The target is the molybdopterin synthase sulfur carrier subunit from Planctomycetota.

Target sequence: MSLPTITIELFGMPRARAGVRELVVSAATVGDALAEVIAKCPTLANVVNADGGLAPQYLLSLDGKRFVSDVSQPLQPGDRLLLLSSDAGG

Starting nanobody, numbered sequentially along its chain: QVQLVESGGGSVQAGGSLRLSCAASGRTSGILLTAWFRQAPGKERENVAVIKTRDGATYYAESVKGRFTISRDNAKNTVYLQMNSLKPEDTAVYYCAALVLLDGDYDPGTLYMYWGQGTQVTVSS

Here is the predicted structure of the unmutated complex.
Amino acid sequence: MSLPTITIELFGMPRARAGVRELVVSAATVGDALAEVIAKCPTLANVVNADGGLAPQYLLSLDGKRFVSDVSQPLQPGDRLLLLSSDAGG
Amino acid sequence: QVQLVESGGGSVQAGGSLRLSCAASGRTSGILLTAWFRQAPGKERENVAVIKTRDGATYYAESVKGRFTISRDNAKNTVYLQMNSLKPEDTAVYYCAALVLLDGDYDPGTLYMYWGQGTQVTVSS
């Protein structure tokens, strides 16, 4: 069985902590992708909560088209997840 | 940098309609998309609709498809959410958000979300 190849683009604080602009991972769901991100970049451990969900200071955008927060969300080969700080100015 | 002000919330009976507005001001030229989120008591904030600034492409959550329409008036820097056939399950605080590219030579590709303060929508049966 093969898992989808997913690109995680990093912006803001995630980019600064990881030191790279993107990561390529193999993951079938959003939650698996986040786990792979942390495995590759332990400095990003605060991206997930204790329950494995996306921490509230971050957002994920699928292809820059919509936002996803459900860790069970399926991914397709070639999907791009944008990992963003949810820095709400005021 | 970017300020967002929501309006149009209120109370309505099931089956009714409301139109929310999100007026953007400040450095609006970097807005890549505008989105509506909602948060019901005890639930996580969820994305309801998105409109992309450049080409007007839209996205809707499955729970609102066919009932809600997002649109943009570029001349007024205002995004609307037309909510028809409202259900009690639509009761929530609705937030406007903008994904903004703050791209400079020194820190290219920086994306930020800016949020409004929210407007309450209450749908009674």
């Amino acid at each position: 069985m093969s898992l989808p190849t997913i690109t995680i683009e990093l912006f803001g604080m995630p980019r600064a902590r990881a030191g790279v602009r993107e990561l390529v991972v193999s993951a079938a769901t959003v939650g698996d992708a986040l786990a792979e991100v942390i495995a590759k970049c332990p400095t990003l451990a605060n991206v997930v909560n204790a329950d494995g969900g996306l921490a509230p200071q971050y957002l994920l955008s699928l292809d820059g088209k919509r936002f996803v927060s459900d860790v069970s969300q399926p991914l397709q080969p070639g999907d791009r997840l944008l990992l963003l700080s949810s820095d709400a100015g005021g | 940098q970017v300020q967002l002000v929501e309006s149009g919330g209120g109370s309505v009976q099931a089956g009714g309609s409301l139109r929310l507005s999100c007026a953007a001001s400040g450095r609006t030229s970097g807005i890549l998309l505008t989105a509506w989120f909602r948060q019901a008591p005890g639930k996580e904030r969820e994305n309801v609709a998105v409109i992309k600034t450049r080409d007007g492409a839209t996205y809707y959550a499955e729970s609102v498809k066919g009932r809600f329409t997002i649109s943009r008036d570029n001349a007024k820097n205002t995004v609307y959410l037309q909510m028809n056939s409202l259900k009690p399950e639509d009761t929530a605080v609705y937030y406007c958000a903008a994904l903004v590219l703050l791209d400079g030579d020194y820190d290219p590709g920086t994306l930020y979300m800016y949020w409004g303060q929210g407007t309450q929508v209450t749908v009674s049966s």

Every structure and binding outcome here is a computed prediction rather than a measurement.

Problem: What does p.Leu102Ser + p.Asp103Ser + p.Met113Tyr do in the binder's CDR3?

Solution: It is predicted to weaken binding, so the starting design remains the incumbent, the best so far. Met113 lies against target Leu59 and Phe67, while Leu102 and Asp103 have no steady contacts. The variant cannot be placed reliably, perhaps because tyrosine fits less readily than flexible methionine.

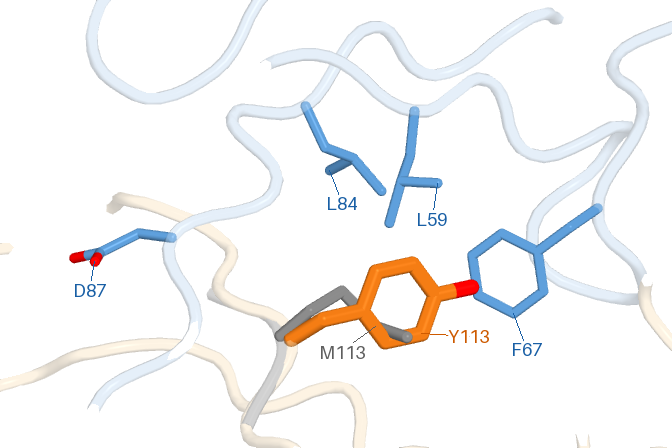
p.Met113Tyr overlaid on the earlier pose near target Leu59 and Phe67, with the old side chain gray, the new orange and the target blue. Dashes in these pictures mark polar contacts in a single prediction; a bond that most other predictions lack is treated as absent in the text.

Problem: How does p.Tyr59Trp + p.Thr110Asp fare?

Solution: It is predicted to bind far better and becomes the incumbent. In CDR2, Trp59 rests on target Arg66 as tyrosine did, offering a broader ring. In CDR3, Thr110 had no steady partner, whereas Asp110 meets target Phe11 and hydrogen-bonds to the Gly12 backbone. Either mutation, or both, could explain the gain.

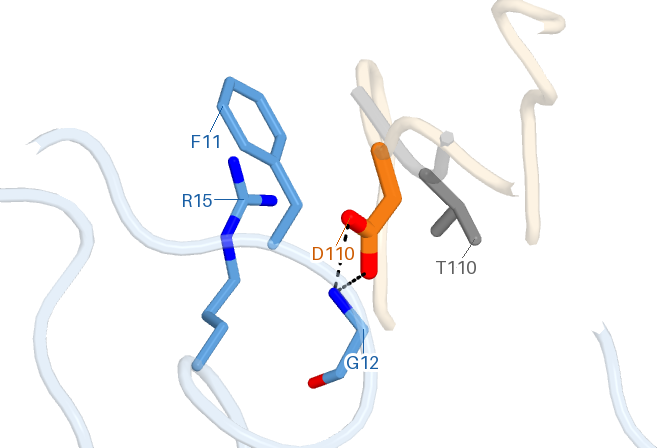
p.Thr110Asp beside target Phe11, Gly12 and Arg15.

Problem: What follows from p.Asp107Glu + p.Leu111Phe in CDR3?

Solution: The variant is a far poorer predicted binder and is dropped. Asp107 only grazes target Arg15, but Leu111 nestles against target Phe11 and Leu84. No dependable pose emerges, so this hydrophobic patch may lack room for a ring.

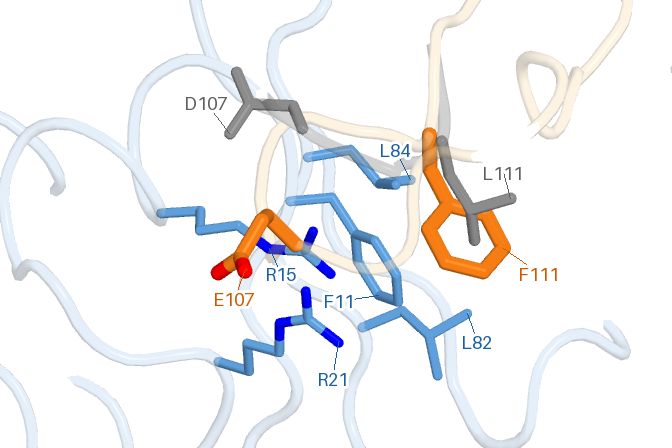
p.Asp107Glu + p.Leu111Phe overlaid on the earlier pose near target Phe11, Arg15 and Leu84.

Problem: And p.Asp110Thr + p.Leu111Val, in the same loop?

Solution: This step is predicted to weaken binding greatly, and the incumbent stays. It removes the aspartate that bonds to target Gly12 and shortens the side chain reaching target Phe11 and Leu84. Both losses could matter, though the new pose is uncertain.

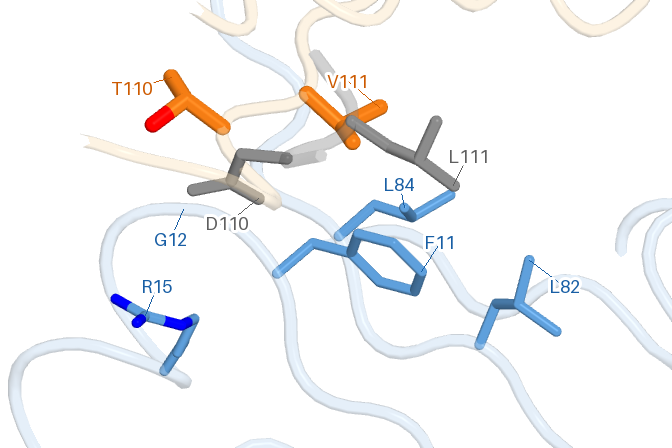
p.Asp110Thr + p.Leu111Val beside target Phe11, Gly12 and Leu84.

Problem: What comes of p.Leu33Asp + p.Val50Gln, in CDR1 and CDR2?

Solution: The pair is predicted to bind far worse and is discarded. Leu33 contacts target Phe67, and Val50 contacts target Lys65. The replacements cannot be located with confidence, but burying a charge against an aromatic ring is probably costly.

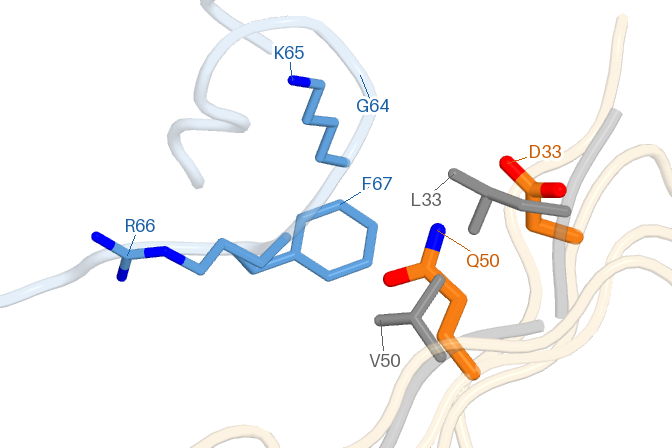
p.Leu33Asp + p.Val50Gln beside target Lys65 and Phe67.

Problem: How does p.Leu33Asp + p.Tyr112Pro compare with the incumbent?

Solution: It is a much poorer predicted binder and is not kept. Besides replacing the leucine on target Phe67, it removes a CDR3 ring that lies on target Gly12. Proline might also distort the loop, although there is no reliable pose to show this.

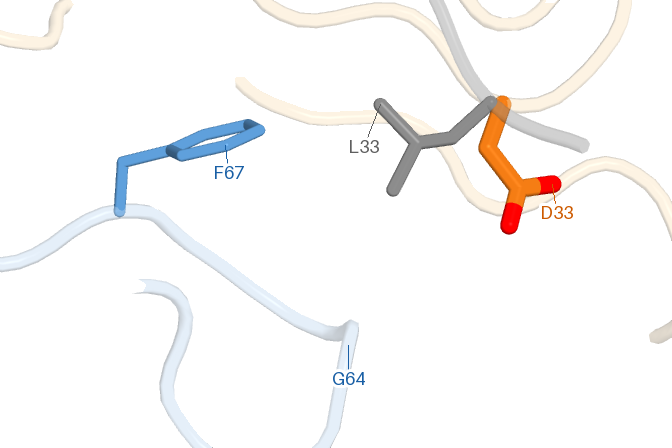
p.Leu33Asp overlaid on the earlier pose near target Gly64 and Phe67.

Problem: What about p.Tyr112Glu + p.Met113Trp in CDR3?

Solution: Predicted binding weakens sharply, so the incumbent holds. Tyr112 covers target Gly12, and Met113 touches target Leu59 and Phe67. The variant finds no convincing placement. As with tyrosine earlier, a bulky ring at binder position 113 may crowd the site.

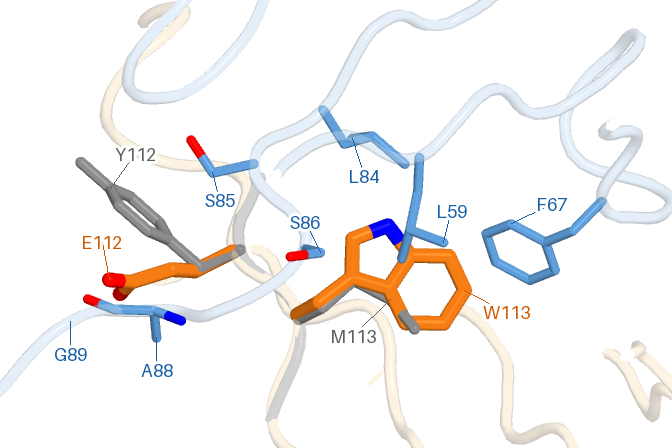
p.Tyr112Glu + p.Met113Trp overlaid on the earlier pose near target Leu59, Phe67 and Leu84.

Problem: What is the effect of p.Gly109Tyr + p.Leu111Asn in CDR3?

Solution: The design is predicted to bind much worse and is set aside. Gly109 only brushes target Phe11 and Arg15, but may give the loop useful freedom. Polar asparagine seems ill suited to replace leucine against target Phe11 and Leu84. The new contacts are unresolved.

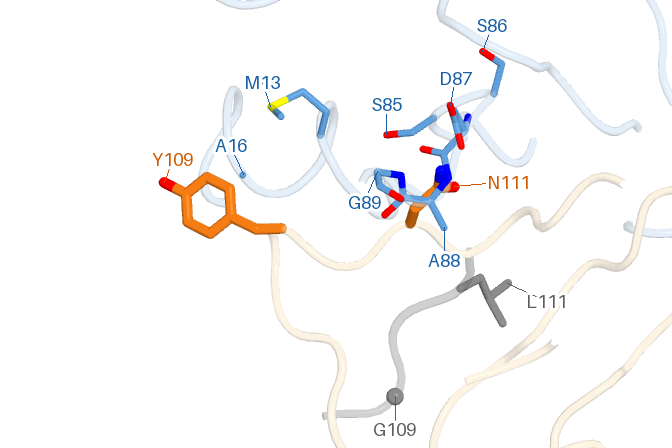
p.Gly109Tyr + p.Leu111Asn overlaid on the earlier pose, with target Met13, Ala16 and Ser85 through Gly89.

Problem: Where does p.Ala35Leu + p.Val50Pro + p.Leu111Met lead?

Solution: It gives a far poorer predicted binder, and the incumbent remains. Each CDR has a contact altered: Ala35 on target Phe67, Val50 on target Lys65, and Leu111 on target Phe11 and Leu84. All three stay nonpolar, yet no trustworthy pose results, suggesting that shape matters too.

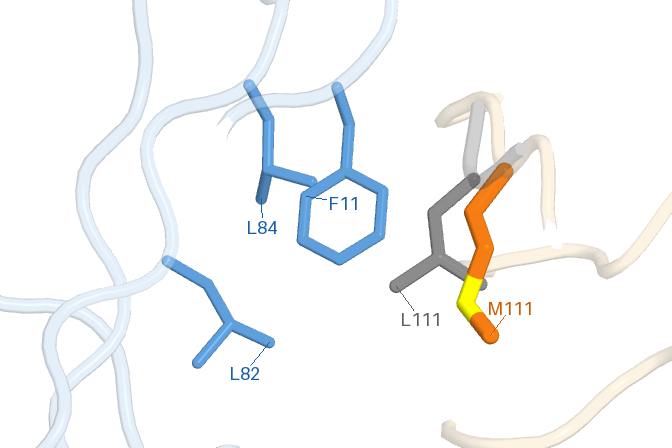
p.Leu111Met overlaid on the earlier pose near target Phe11, Leu82 and Leu84.

Problem: What does p.Pro108Glu + p.Asp110Glu do in CDR3?

Solution: Predicted binding is about unchanged, and the pair is not adopted. Pro108 skims target Arg15 and Arg21, while the Glu108 backbone hydrogen-bonds to Arg21. Glu110 keeps the aspartate's contacts with target Phe11 and Gly12, adding packing and a salt bridge with Arg15. These contacts do not explain the lack of gain, though losing proline's rigidity might offset them.

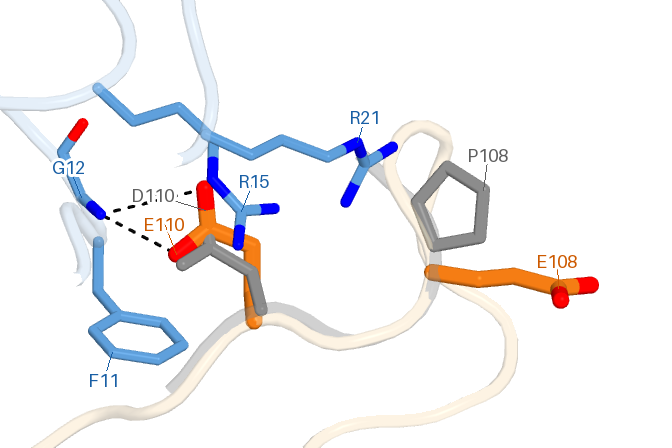
p.Pro108Glu + p.Asp110Glu beside target Phe11, Gly12, Arg15 and Arg21.

Problem: How does p.Gly30Ser + p.Tyr106Asp + p.Asp107Asn, spanning CDR1 and CDR3, fare?

Solution: It is a better predicted binder and becomes the incumbent. None of the new residues touches the target steadily, and Asp107's faint contact with target Arg15 is gone, so their contacts offer no explanation. The effect may be indirect: the binder's Pro108 backbone now hydrogen-bonds to target Arg15 and Arg21, and Asp110 also leans on Arg15.

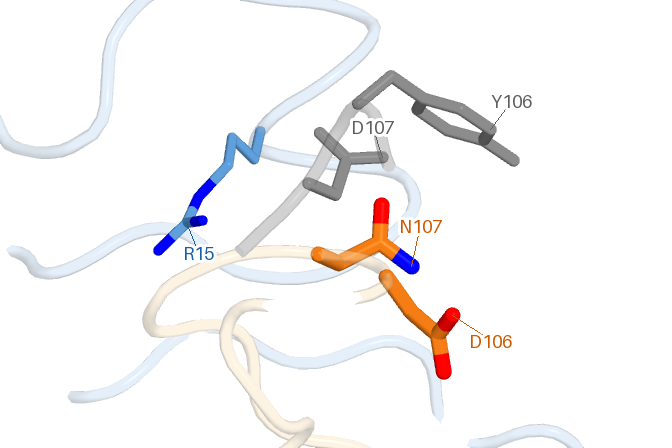
p.Tyr106Asp + p.Asp107Asn with target Arg15.

Problem: What happens with p.Leu33Phe + p.Pro108Thr + p.Asp110Asn?

Solution: This step is predicted to weaken binding greatly and is discarded. It enlarges the CDR1 residue on target Phe67, replaces the proline bonded to target Arg15 and Arg21, and neutralizes the acid beside Arg15. With the pose uncertain, crowding, loop flexibility and lost charge are all possible causes.

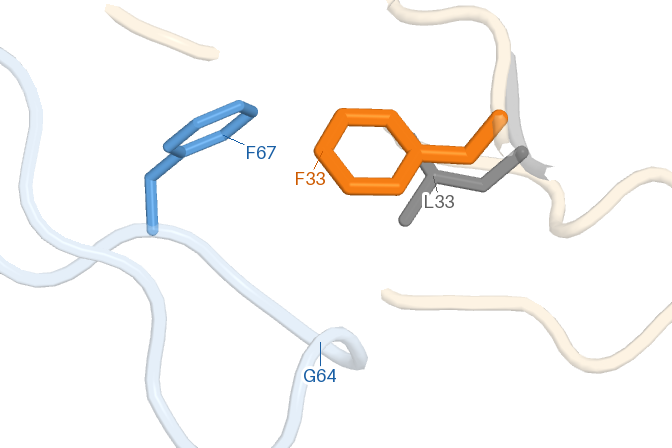
p.Leu33Phe beside target Gly64 and Phe67.

Problem: And p.Leu33Arg + p.Leu111Ile, in CDR1 and CDR3?

Solution: The variant is predicted to bind far worse, leaving the incumbent in place. A charge replaces the leucine on target Phe67, and the side chain on target Phe11 and Leu84 branches differently. Either could spoil hydrophobic packing, but no clear pose is available to tell.

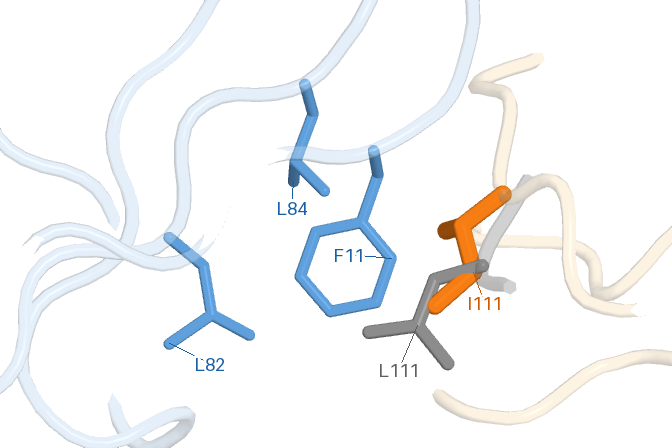
p.Leu111Ile beside target Phe11, Leu82 and Leu84.

Problem: What results from p.Pro108Tyr + p.Asp110Thr in CDR3?

Solution: It is a much poorer predicted binder and is dropped. The hydrogen bonds from these positions to target Gly12, Arg15 and Arg21 vanish, and both new residues merely graze the surface. Binder Tyr112 gains contact with target Ser85, and binder Met113 bonds backbone to backbone with target Asp87, apparently too little to compensate.

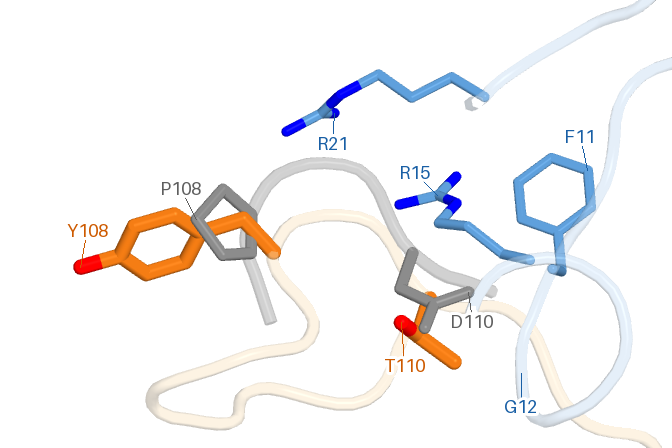
p.Pro108Tyr + p.Asp110Thr beside target Phe11, Gly12, Arg15 and Arg21.

Problem: How does p.Val50Glu + p.Pro108Asp + p.Met113Tyr compare?

Solution: It is predicted to bind much worse and is not carried forward. In the incumbent, Val50 of CDR2 now joins Met113 of CDR3 on target Phe67, while Pro108 bonds to the two target arginines. Charge and bulk near Phe67 may explain why the variant cannot be confidently positioned.

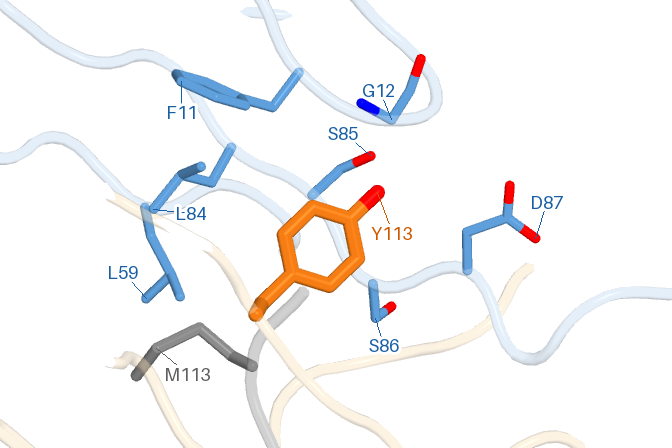
p.Met113Tyr with target Phe11, Leu59 and Leu84.

Problem: What about p.Leu33Asp + p.Asp110Phe?

Solution: The pair is predicted to weaken binding sharply, so the incumbent stands. An acid replaces the CDR1 leucine on target Phe67, and a hydrophobic ring replaces the CDR3 acid by target Gly12 and Arg15. Both seem chemically mismatched, though their contacts remain undetermined.

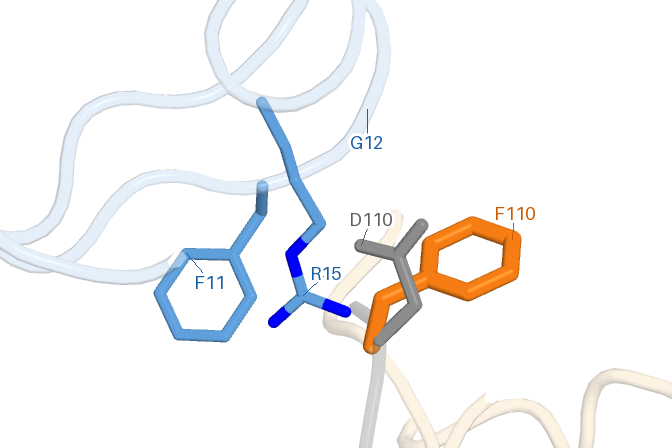
p.Asp110Phe overlaid on the earlier pose near target Phe11, Gly12 and Arg15.

Problem: What comes of p.Lys52Gln + p.Asp110Glu?

Solution: It is predicted to strengthen binding and becomes the incumbent. In CDR2, Lys52 hardly reaches target Gly64, whereas Gln52 hydrogen-bonds to its backbone, and binder Val50 regains target Lys65. The longer Glu110 keeps the contacts with target Phe11, Gly12 and Arg15 and adds a salt bridge to Arg15. That bridge brought no net gain alongside p.Pro108Glu, and neither mutation here can be credited alone.

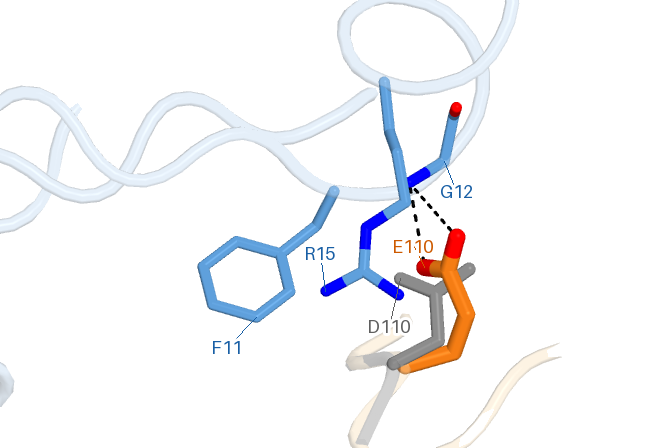
p.Asp110Glu beside target Phe11, Gly12 and Arg15.

The best design overall carries p.Gly30Ser + p.Lys52Gln + p.Tyr59Trp + p.Tyr106Asp + p.Asp107Asn + p.Thr110Glu. It is predicted to bind far better than the start, with a confidently modelled interface.

Final sequence: QVQLVESGGGSVQAGGSLRLSCAASGRTSSILLTAWFRQAPGKERENVAVIQTRDGATWYAESVKGRFTISRDNAKNTVYLQMNSLKPEDTAVYYCAALVLLDGDDNPGELYMYWGQGTQVTVSS

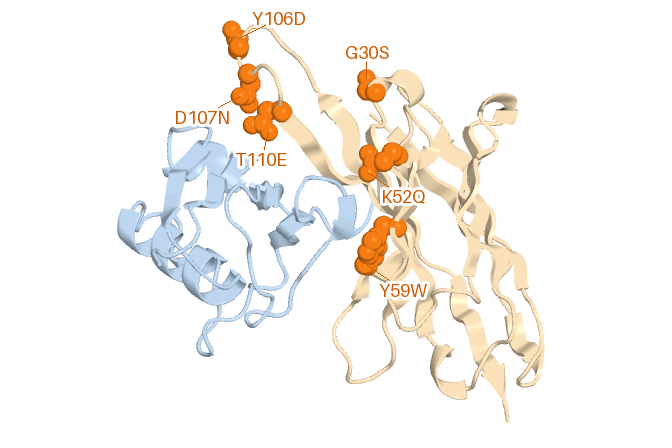
The final complex, with the target pale blue, the binder pale orange and side chains that differ from the start as orange spheres.

The predictions favor a binder that covers the hydrophobic residues on the target's strands. Binder Leu33, Phe37, Asn47 and Met113 surround target Phe67, with Asn47 also bonding to its backbone. Binder Leu99 and Leu111 cover target Leu84, and Leu111 also reaches target Phe11. Around this core, the favored binder has an acid at 110 for target Gly12 and Arg15, proline at 108 beside target Arg15 and Arg21, glutamine at 52 for the target Gly64 backbone, and tryptophan at 59 against target Arg66.

The predictions disfavor charge or a ring at binder position 33, polar residues or proline at 50, aromatics at 113, loss of the acid at 110, and even conservative replacements of Leu111. Since every step combines mutations, each of these preferences is an inference.